Designing a nanobody against a HEAT repeat protein

The starting design is a nanobody that lies against a mostly helical surface of a HEAT repeat domain-containing protein from Actinomycetota.

Target sequence: MAGNEDLEKLSSKELHDRAVKTAVRHGDVKFLWRLLTSIPAAEAAAGNLGESEADIKYVLPMLDDYIHAGDGEIAEVLRPFYLEYLTEHS

Starting nanobody: QVQLVESGGGLVQPGGSLRLSCAASGFLSGSFALSWVRQAPGEGFEWVSSILGGGHTLDGDSAKGRFTTSRDDAKNTLYLQMSNLQPEDTGVYYCATLGFDPNYHPDLSWGQGTQVTVSS

This is the structural model for those sequences.
């Protein structure tokens, strides 16, 4: 039996990995696109980008790199997003 | 590797309609999700809609009630029928495939986009 996990004790990488696996297993395209479209703003919030690197040609490599790693400052910025999703799909 | 080419964009008056097409080379069988995503000038990307392998559609908030996503497997083509267009719908529209590799990572392919401009 899966009991209530204390999601707040998981690292942001662990939350990322679980949220992505859960979304993929359930075919949750809405969540996956919400995540993908949130990454550029999270990069800016983490102070990693100067502004206006919003051109899709620059963003696509960043999306690919982050979604495979799921760690670092971006994962910390996105932590509430992962917590919300996993709480709704626990 | 899937290659995606969008077409059908253009200039339209408010309240008007357009039909976008996305031709895919070789991939729609066993597909996971085919999607439309848009980007307005100076803004981030917005997911518009998706159609799943079984034909079920999922709409983002901006598409609900106005846009219809469909596909034609014989032509390997994804469509977005847009109606009652408003200036806020102006942007570059991309089609994308969303697949999954064995490790449950999303696998993305994007087209080059087609411009939609809604203006008087």
């Amino acid at each position: 039996m899966a009991g209530n996990e204390d999601l707040e004790k998981l690292s942001s990488k662990e939350l990322h990995d679980r949220a992505v696996k859960t979304a993929v297993r359930h075919g949750d395209v809405k969540f996956l696109w919400r995540l993908l479209t949130s990454i550029p703003a999270a990069e800016a919030a983490a102070g990693n980008l100067g502004e206006s690197e919003a051109d899709i040609k620059y963003v696509l490599p960043m999306l690919d790199d982050y979604i495979h790693a799921g760690d670092g400052e971006i994962a910390e910025v996105l932590r509430p997003f992962y917590l919300e999703y996993l709480t709704e799909h626990s | 590797q899937v290659q995606l080419v969008e077409s059908g964009g253009g200039l339209v008056q408010p309240g008007g309609s357009l039909r976008l097409s996305c031709a895919a080379s070789g991939f729609l069988s066993g597909s996971f999700a085919l999607s439309w995503v848009r980007q307005a000038p100076g803004e981030g990307f917005e997911w518009v809609s998706s159609i799943l392998g079984g034909g079920h559609t999922l709409d983002g908030d901006s598409a609900k009630g106005r846009f219809t996503t469909s596909r034609d497997d014989a032509k390997n083509t994804l469509y977005l029928q847009m109606s009652n267009l408003q200036p806020e719908d102006t942007g570059v529209y991309y089609c994308a495939t969303l697949g999954f590799d064995p490790n449950y990572h999303p696998d993305l392919s994007w087209g080059q986009g087609t411009q939609v401009t809604v203006s008087s």

The binder's framework residues Val37, Phe45, Trp47, Tyr94 and Trp110 cover a patch that includes the target's Trp33, Ile56, Val59 and Leu60, while CDR3 reaches across to target Val24, Leu32 and Ile67. Numbering runs sequentially along each chain, without an antibody scheme. All structures and binding effects here are computed from a model of the interface, not measured.

1. The first variant changes the binder's serine 50 to alanine in CDR2, where the serine only grazes the target's Val29 and Trp33. With this edit, the complex seems more loosely bound in the model. No reliable pose emerges, so the hydroxyl may matter, but such faint contacts do not explain how.

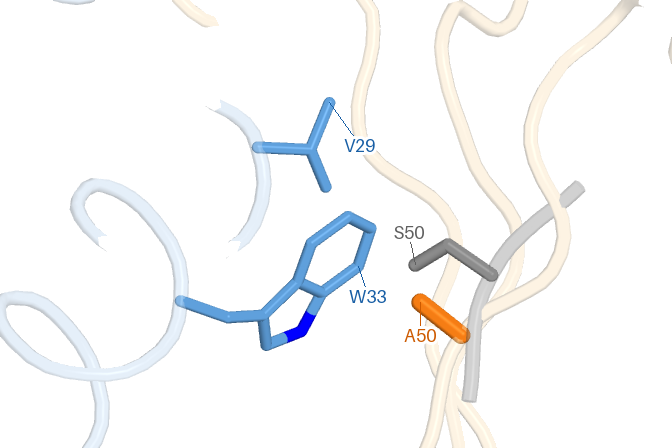
Serine 50 to alanine beside target Val29 and Trp33, with the old side chain gray, the new one orange and target residues blue. Here and below, any dashes link polar atoms that lie close in one sampled model; some don't hold up in repeat predictions, and the text doesn't count them.

2. Leucine 98 to phenylalanine and leucine 108 to methionine alter CDR3, where Leu98 rests on target Leu32 and Trp33, and Leu108 on target Trp33 and Leu36. The pair is predicted to weaken binding, and the pose is uncertain. Both replacements are hydrophobic, so shape may be the problem at either site.

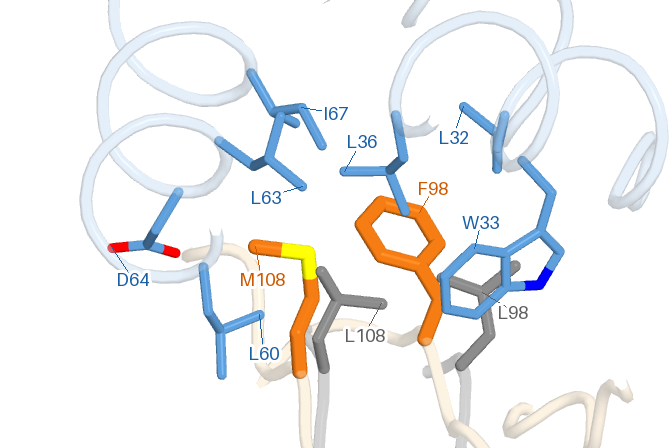
Leucine 98 to phenylalanine and leucine 108 to methionine, with target Leu32, Trp33 and Leu36 among the residues drawn.

3. Leucine 98 to proline comes with aspartate 101 to proline. Leu98 lies against target Leu32 and Trp33, while Asp101 has no lasting contact. Predicted affinity is diminished versus the starting design, and the model cannot place the binder with confidence. Prolines restrict the backbone and may distort CDR3.

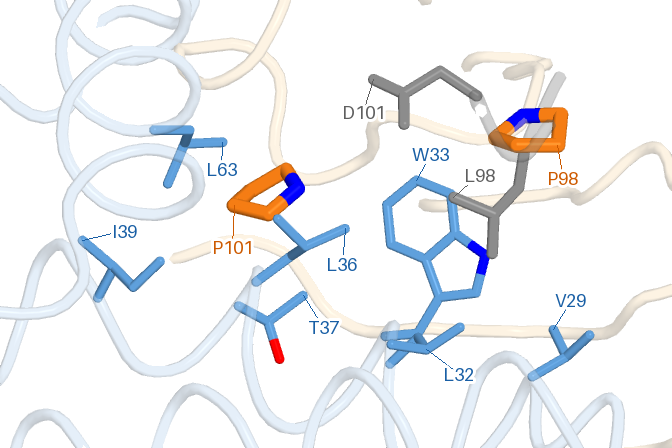
Leucine 98 and aspartate 101 to proline, laid onto the earlier pose near target Leu32, Trp33 and Leu36.

4. Serine 50 to asparagine is paired with phenylalanine 100 to isoleucine. The serine skims target Val29 and Trp33, and the CDR3 ring covers target Val24 and Leu32. Here the edits lower predicted binding, leaving no dependable pose. Since changing Ser50 alone was already unfavorable, the isoleucine need not be responsible.

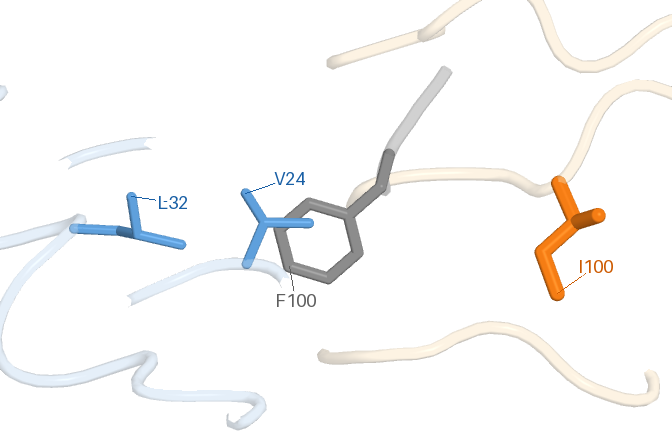
Phenylalanine 100 to isoleucine, laid onto the earlier pose beside target Val24 and Leu32.

5. Phenylalanine 100 to asparagine, on its own, replaces the ring over target Val24 and Leu32 with a small polar group. The substitution is about neutral for predicted affinity and is not kept. Asn100 only brushes target Val24, but the binder's Pro106 now meets that valine, perhaps compensating. The ring appears dispensable at this stage.

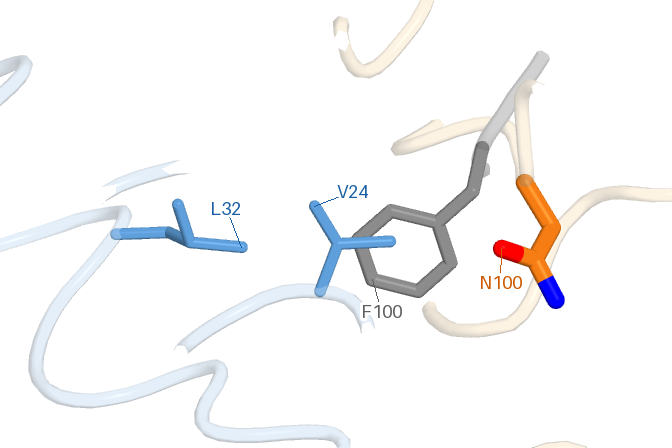
Phenylalanine 100 to asparagine beside target Val24 and Leu32.

6. Glycine 30 to aspartate puts a charge in CDR1, at a position with no steady target contact. The modelled complex seems about as tightly bound, and the edit is set aside. The binder's Phe100 picks up target Gly27, but Asp30 stays clear of the interface, which probably explains the indifference.

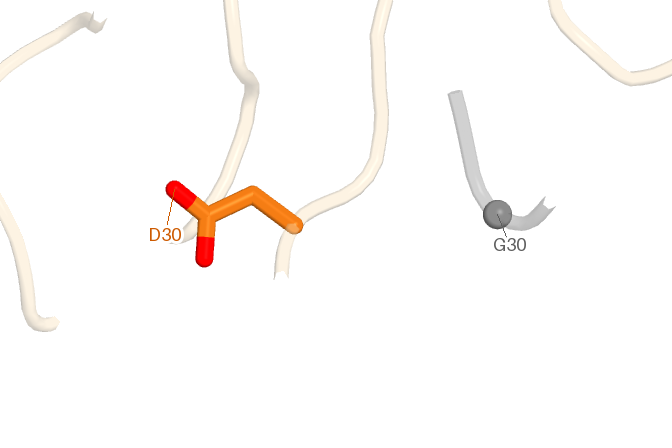
Glycine 30 to aspartate, with the old binder laid onto the new pose and no target residue close enough to draw.

7. Phenylalanine 100 to tyrosine and proline 106 to alanine change the CDR3 residues that touch target Val24 and Leu32, and target Ile67, respectively. Together they are predicted to weaken binding. Without a trustworthy pose, I cannot tell whether the added hydroxyl or the loss of the proline ring is the cause.

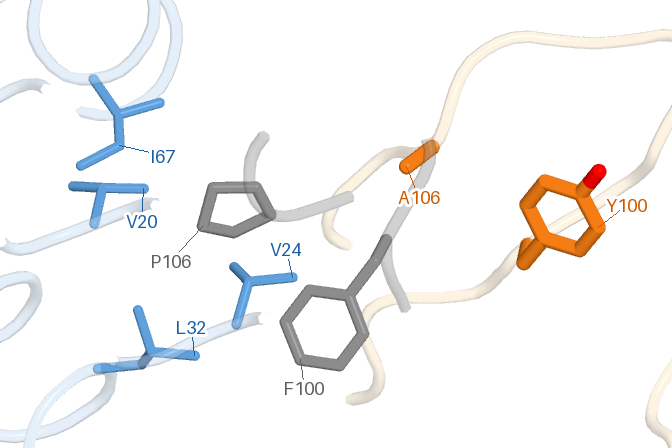
Phenylalanine 100 to tyrosine and proline 106 to alanine, laid onto the earlier pose near target Val20, Val24, Leu32 and Ile67.

8. Serine 35 to glycine removes a CDR1 side chain that sits against target Trp33 and hydrogen-bonds to it. Predicted affinity is roughly retained, and the starting design remains the best so far. Gly35 hardly reaches the tryptophan and the binder's Trp110 loses it, but the binder's Ser50 now hydrogen-bonds to it, and the framework gains contacts with target Thr37 and Pro40. These shifts may offset the loss.

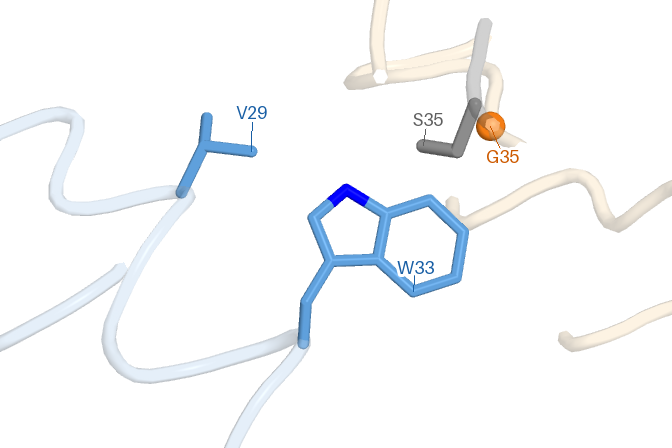
Serine 35 to glycine beside target Val29 and Trp33.

9. Leucine 58 to glutamate alters a CDR2 residue that leans on target Val29. Here the edit raises predicted binding, and it is carried forward. Glu58 still touches Val29, while the binder's Leu108 loses target Leu36, so the contacts do not explain the gain. A negative charge might suit the nearby target Lys30, though no salt bridge appears.

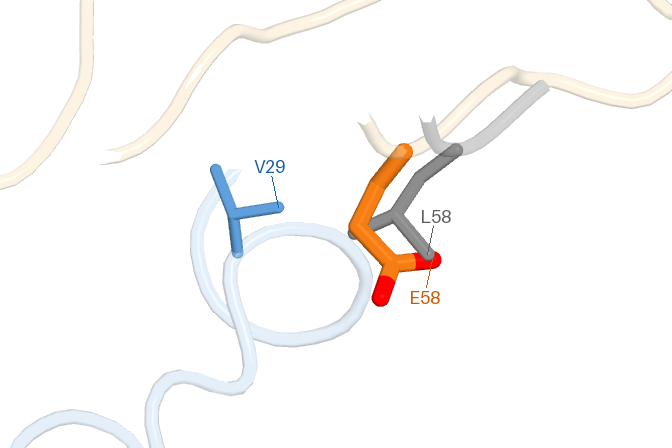
Leucine 58 to glutamate beside target Val29.

10. Proline 106 to leucine and aspartate 107 to isoleucine come next. Pro106 now touches target Ile67 and His68, and Asp107 has no stable partner. The substitutions enhance predicted affinity over the best design so far, and both are kept. Leu106 reaches target Leu36, Leu63 and Ile67, while Ile107 makes no steady contact. The leucine plausibly fills a hydrophobic hollow, although an effect of Ile107 on the loop cannot be excluded.

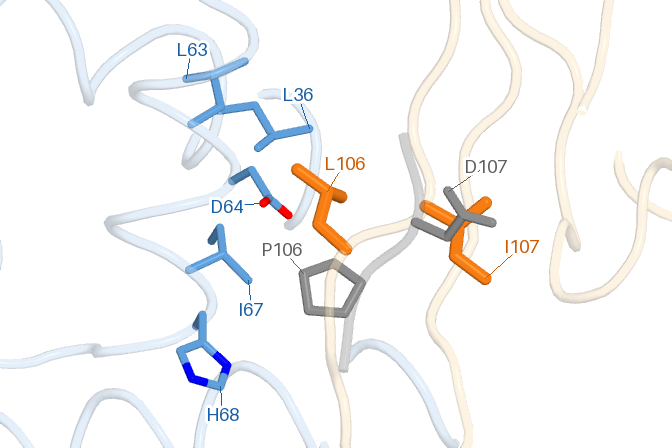
Proline 106 to leucine and aspartate 107 to isoleucine near target Leu36, Leu63, Asp64, Ile67 and His68.

11. Leucine 52 to phenylalanine, in CDR2, accompanies leucine 98 to valine. Leu52 touches target Gly27 and Val29, and Leu98 spans target Leu32 and Trp33. With these edits, the modelled complex seems much more loosely bound. Phe52 retains only Val29, and Val98 only Trp33. Valine may be too short to span the site, though either edit could contribute.

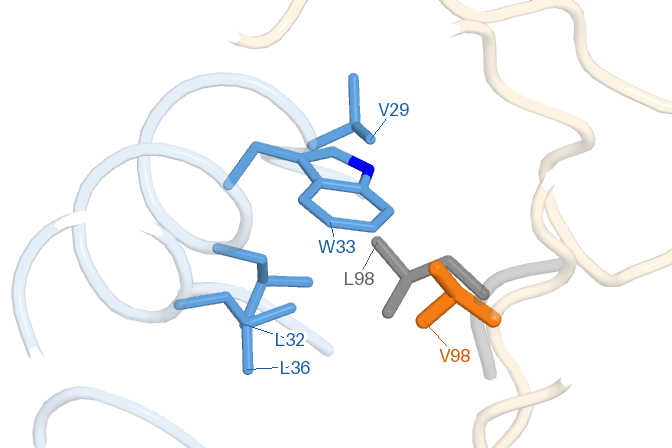
Leucine 98 to valine beside target Val29, Leu32, Trp33 and Leu36.

12. Serine 50 to glycine is combined with phenylalanine 100 to valine. By now Ser50 rests on target Val29, and Phe100 on target Val20, Val24 and Leu32. The pair greatly weakens predicted binding. Gly50 and the binder's Glu58 let go of Val29, while Val100 and the binder's Phe32 lose target Leu32, and new contacts elsewhere do not make up for it. Given the earlier tolerance of asparagine at 100, I suspect position 50, but the edits are not separated.

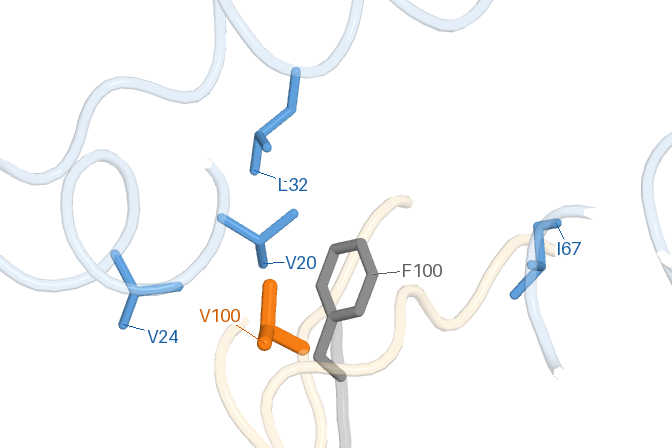
Phenylalanine 100 to valine beside target Val20, Val24, Leu32 and Ile67.

13. Leucine 98 to valine is tried with leucine 106 to tyrosine. Leu98 contacts target Leu32 and Trp33, and Leu106 contacts target Leu36, Leu63 and Ile67. Predicted affinity is sharply diminished versus the best design so far. Val98 again misses Leu32, Tyr106 keeps only Ile67, and the binder's Phe32 loses target Gly27 and Leu32. The tyrosine may be too bulky for the hollow, but the valine could also account for the drop.

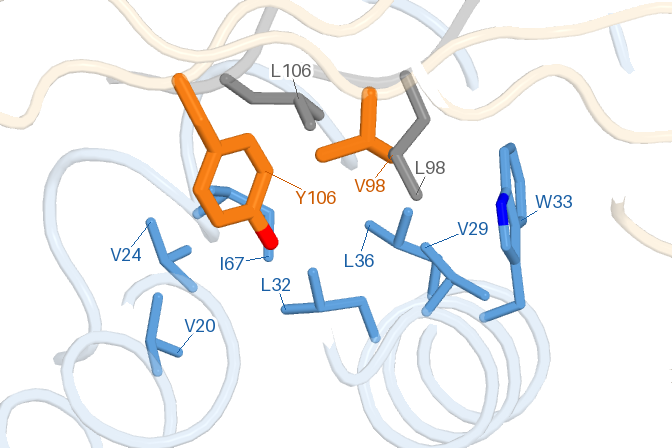
Leucine 98 to valine and leucine 106 to tyrosine, with target Leu32, Trp33, Leu36 and Ile67 among the residues drawn.

14. Serine 35 to asparagine and histidine 105 to arginine change hydrogen-bonding partners of target Trp33 and His68, respectively. Here the edits raise predicted binding, and both are carried forward. Each new residue preserves its hydrogen bond, and CDR3's Arg105 adds a salt bridge to target Asp64. The binder's Trp110 also gains a hydrogen bond to the backbone of target Ile56. The charge pair is an attractive explanation, but Asn35 may share the credit.

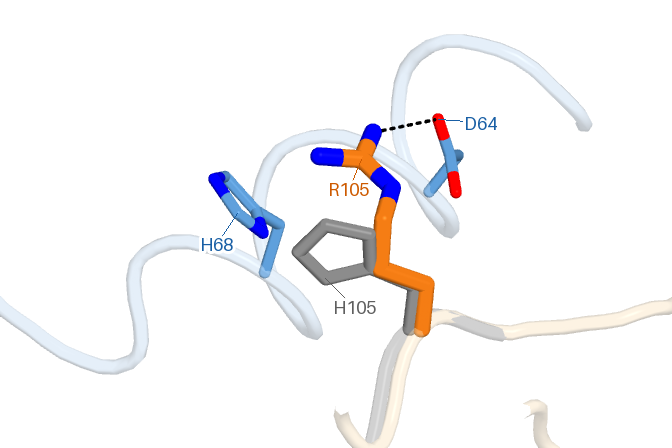
Histidine 105 to arginine beside target Asp64 and His68.

15. Phenylalanine 32 to aspartate and alanine 33 to tyrosine alter CDR1. The binder's Phe32 covers target Gly27, Val29 and Leu32, while its Ala33 just grazes Val29. The substitutions greatly reduce predicted affinity. Tyr33 lies against Gly27 and Val29 and hydrogen-bonds to the Gly27 backbone, but Asp32 has no steady contact, and Arg105 loses its salt bridge. A charge probably suits this nonpolar patch poorly, and the tyrosine may also displace the binder.

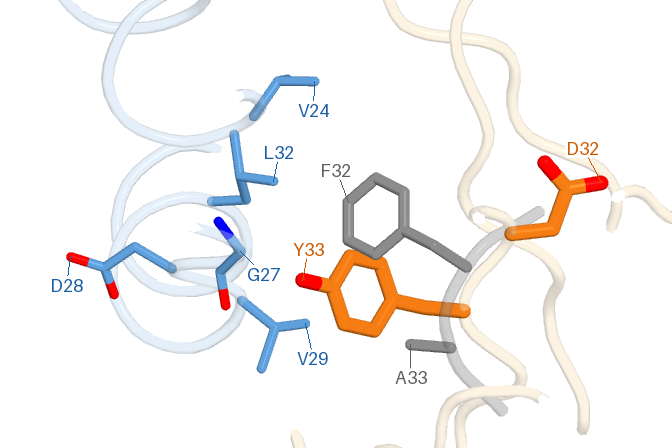
Phenylalanine 32 to aspartate and alanine 33 to tyrosine near target Val24, Gly27, Asp28, Val29 and Leu32.

16. Serine 50 to threonine and leucine 108 to isoleucine replace residues touching target Val29, and target Trp33 and Leu60, respectively. With these edits, the modelled complex seems far more loosely bound. Thr50 keeps Val29, but the binder's Phe32 and Leu52 lose it, and Ile108 trades its partners for target Leu36. Both new side chains branch close to the backbone, which may disturb a snug fit at either site.

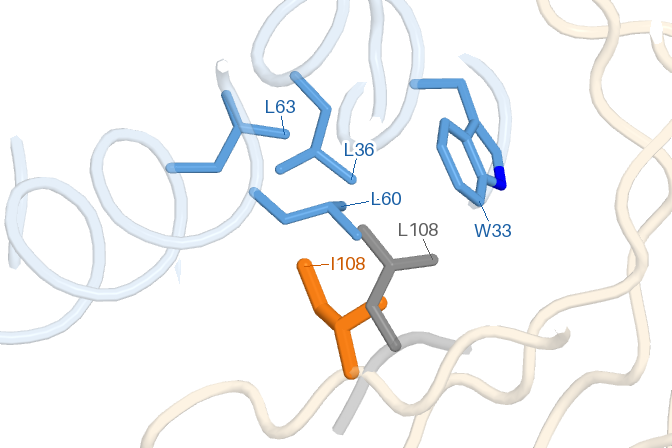
Leucine 108 to isoleucine beside target Trp33, Leu36, Leu60 and Leu63.

The best design overall is variant 14, carrying Asn35, Glu58, Arg105, Leu106 and Ile107. It is predicted to bind far better than the starting design, with a confidently modelled interface.

Final nanobody: QVQLVESGGGLVQPGGSLRLSCAASGFLSGSFALNWVRQAPGEGFEWVSSILGGGHTEDGDSAKGRFTTSRDDAKNTLYLQMSNLQPEDTGVYYCATLGFDPNYRLILSWGQGTQVTVSS

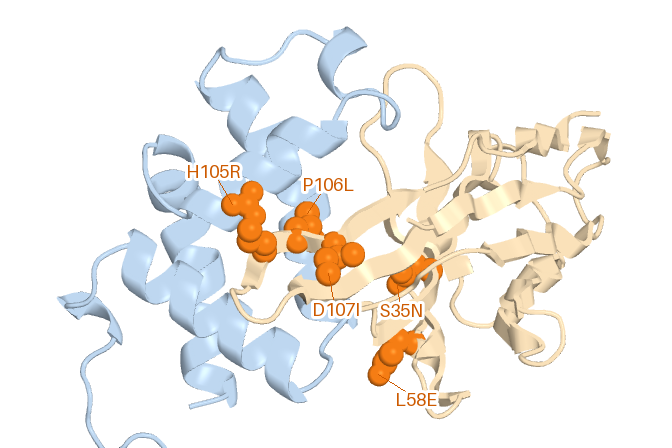
The whole final complex, with the target pale blue, the binder pale orange and side chains that differ from the start as orange spheres.

The predictions favor a close hydrophobic fit around the target's Trp33, supplied by the binder's Leu98 and Leu108 with framework Val37, Phe45, Trp47 and Trp110, and a hydrogen bond from Asn35. They favor a leucine at binder position 106 for target Leu36, Leu63 and Ile67, and Phe32 over target Val29 and Leu32. At the edges, the preferred design has arginine at 105 facing target Asp64 and His68, and glutamate at 58 beside target Val29.

Binder positions 30, 35 and 100 each tolerate a single edit in the starting design. The changes to avoid are replacing Ser50, reshaping the leucines at 98 and 108, and putting an aromatic ring at 106 or a charge at 32. Of these warnings, only the one about Ser50 is backed by an edit tested alone.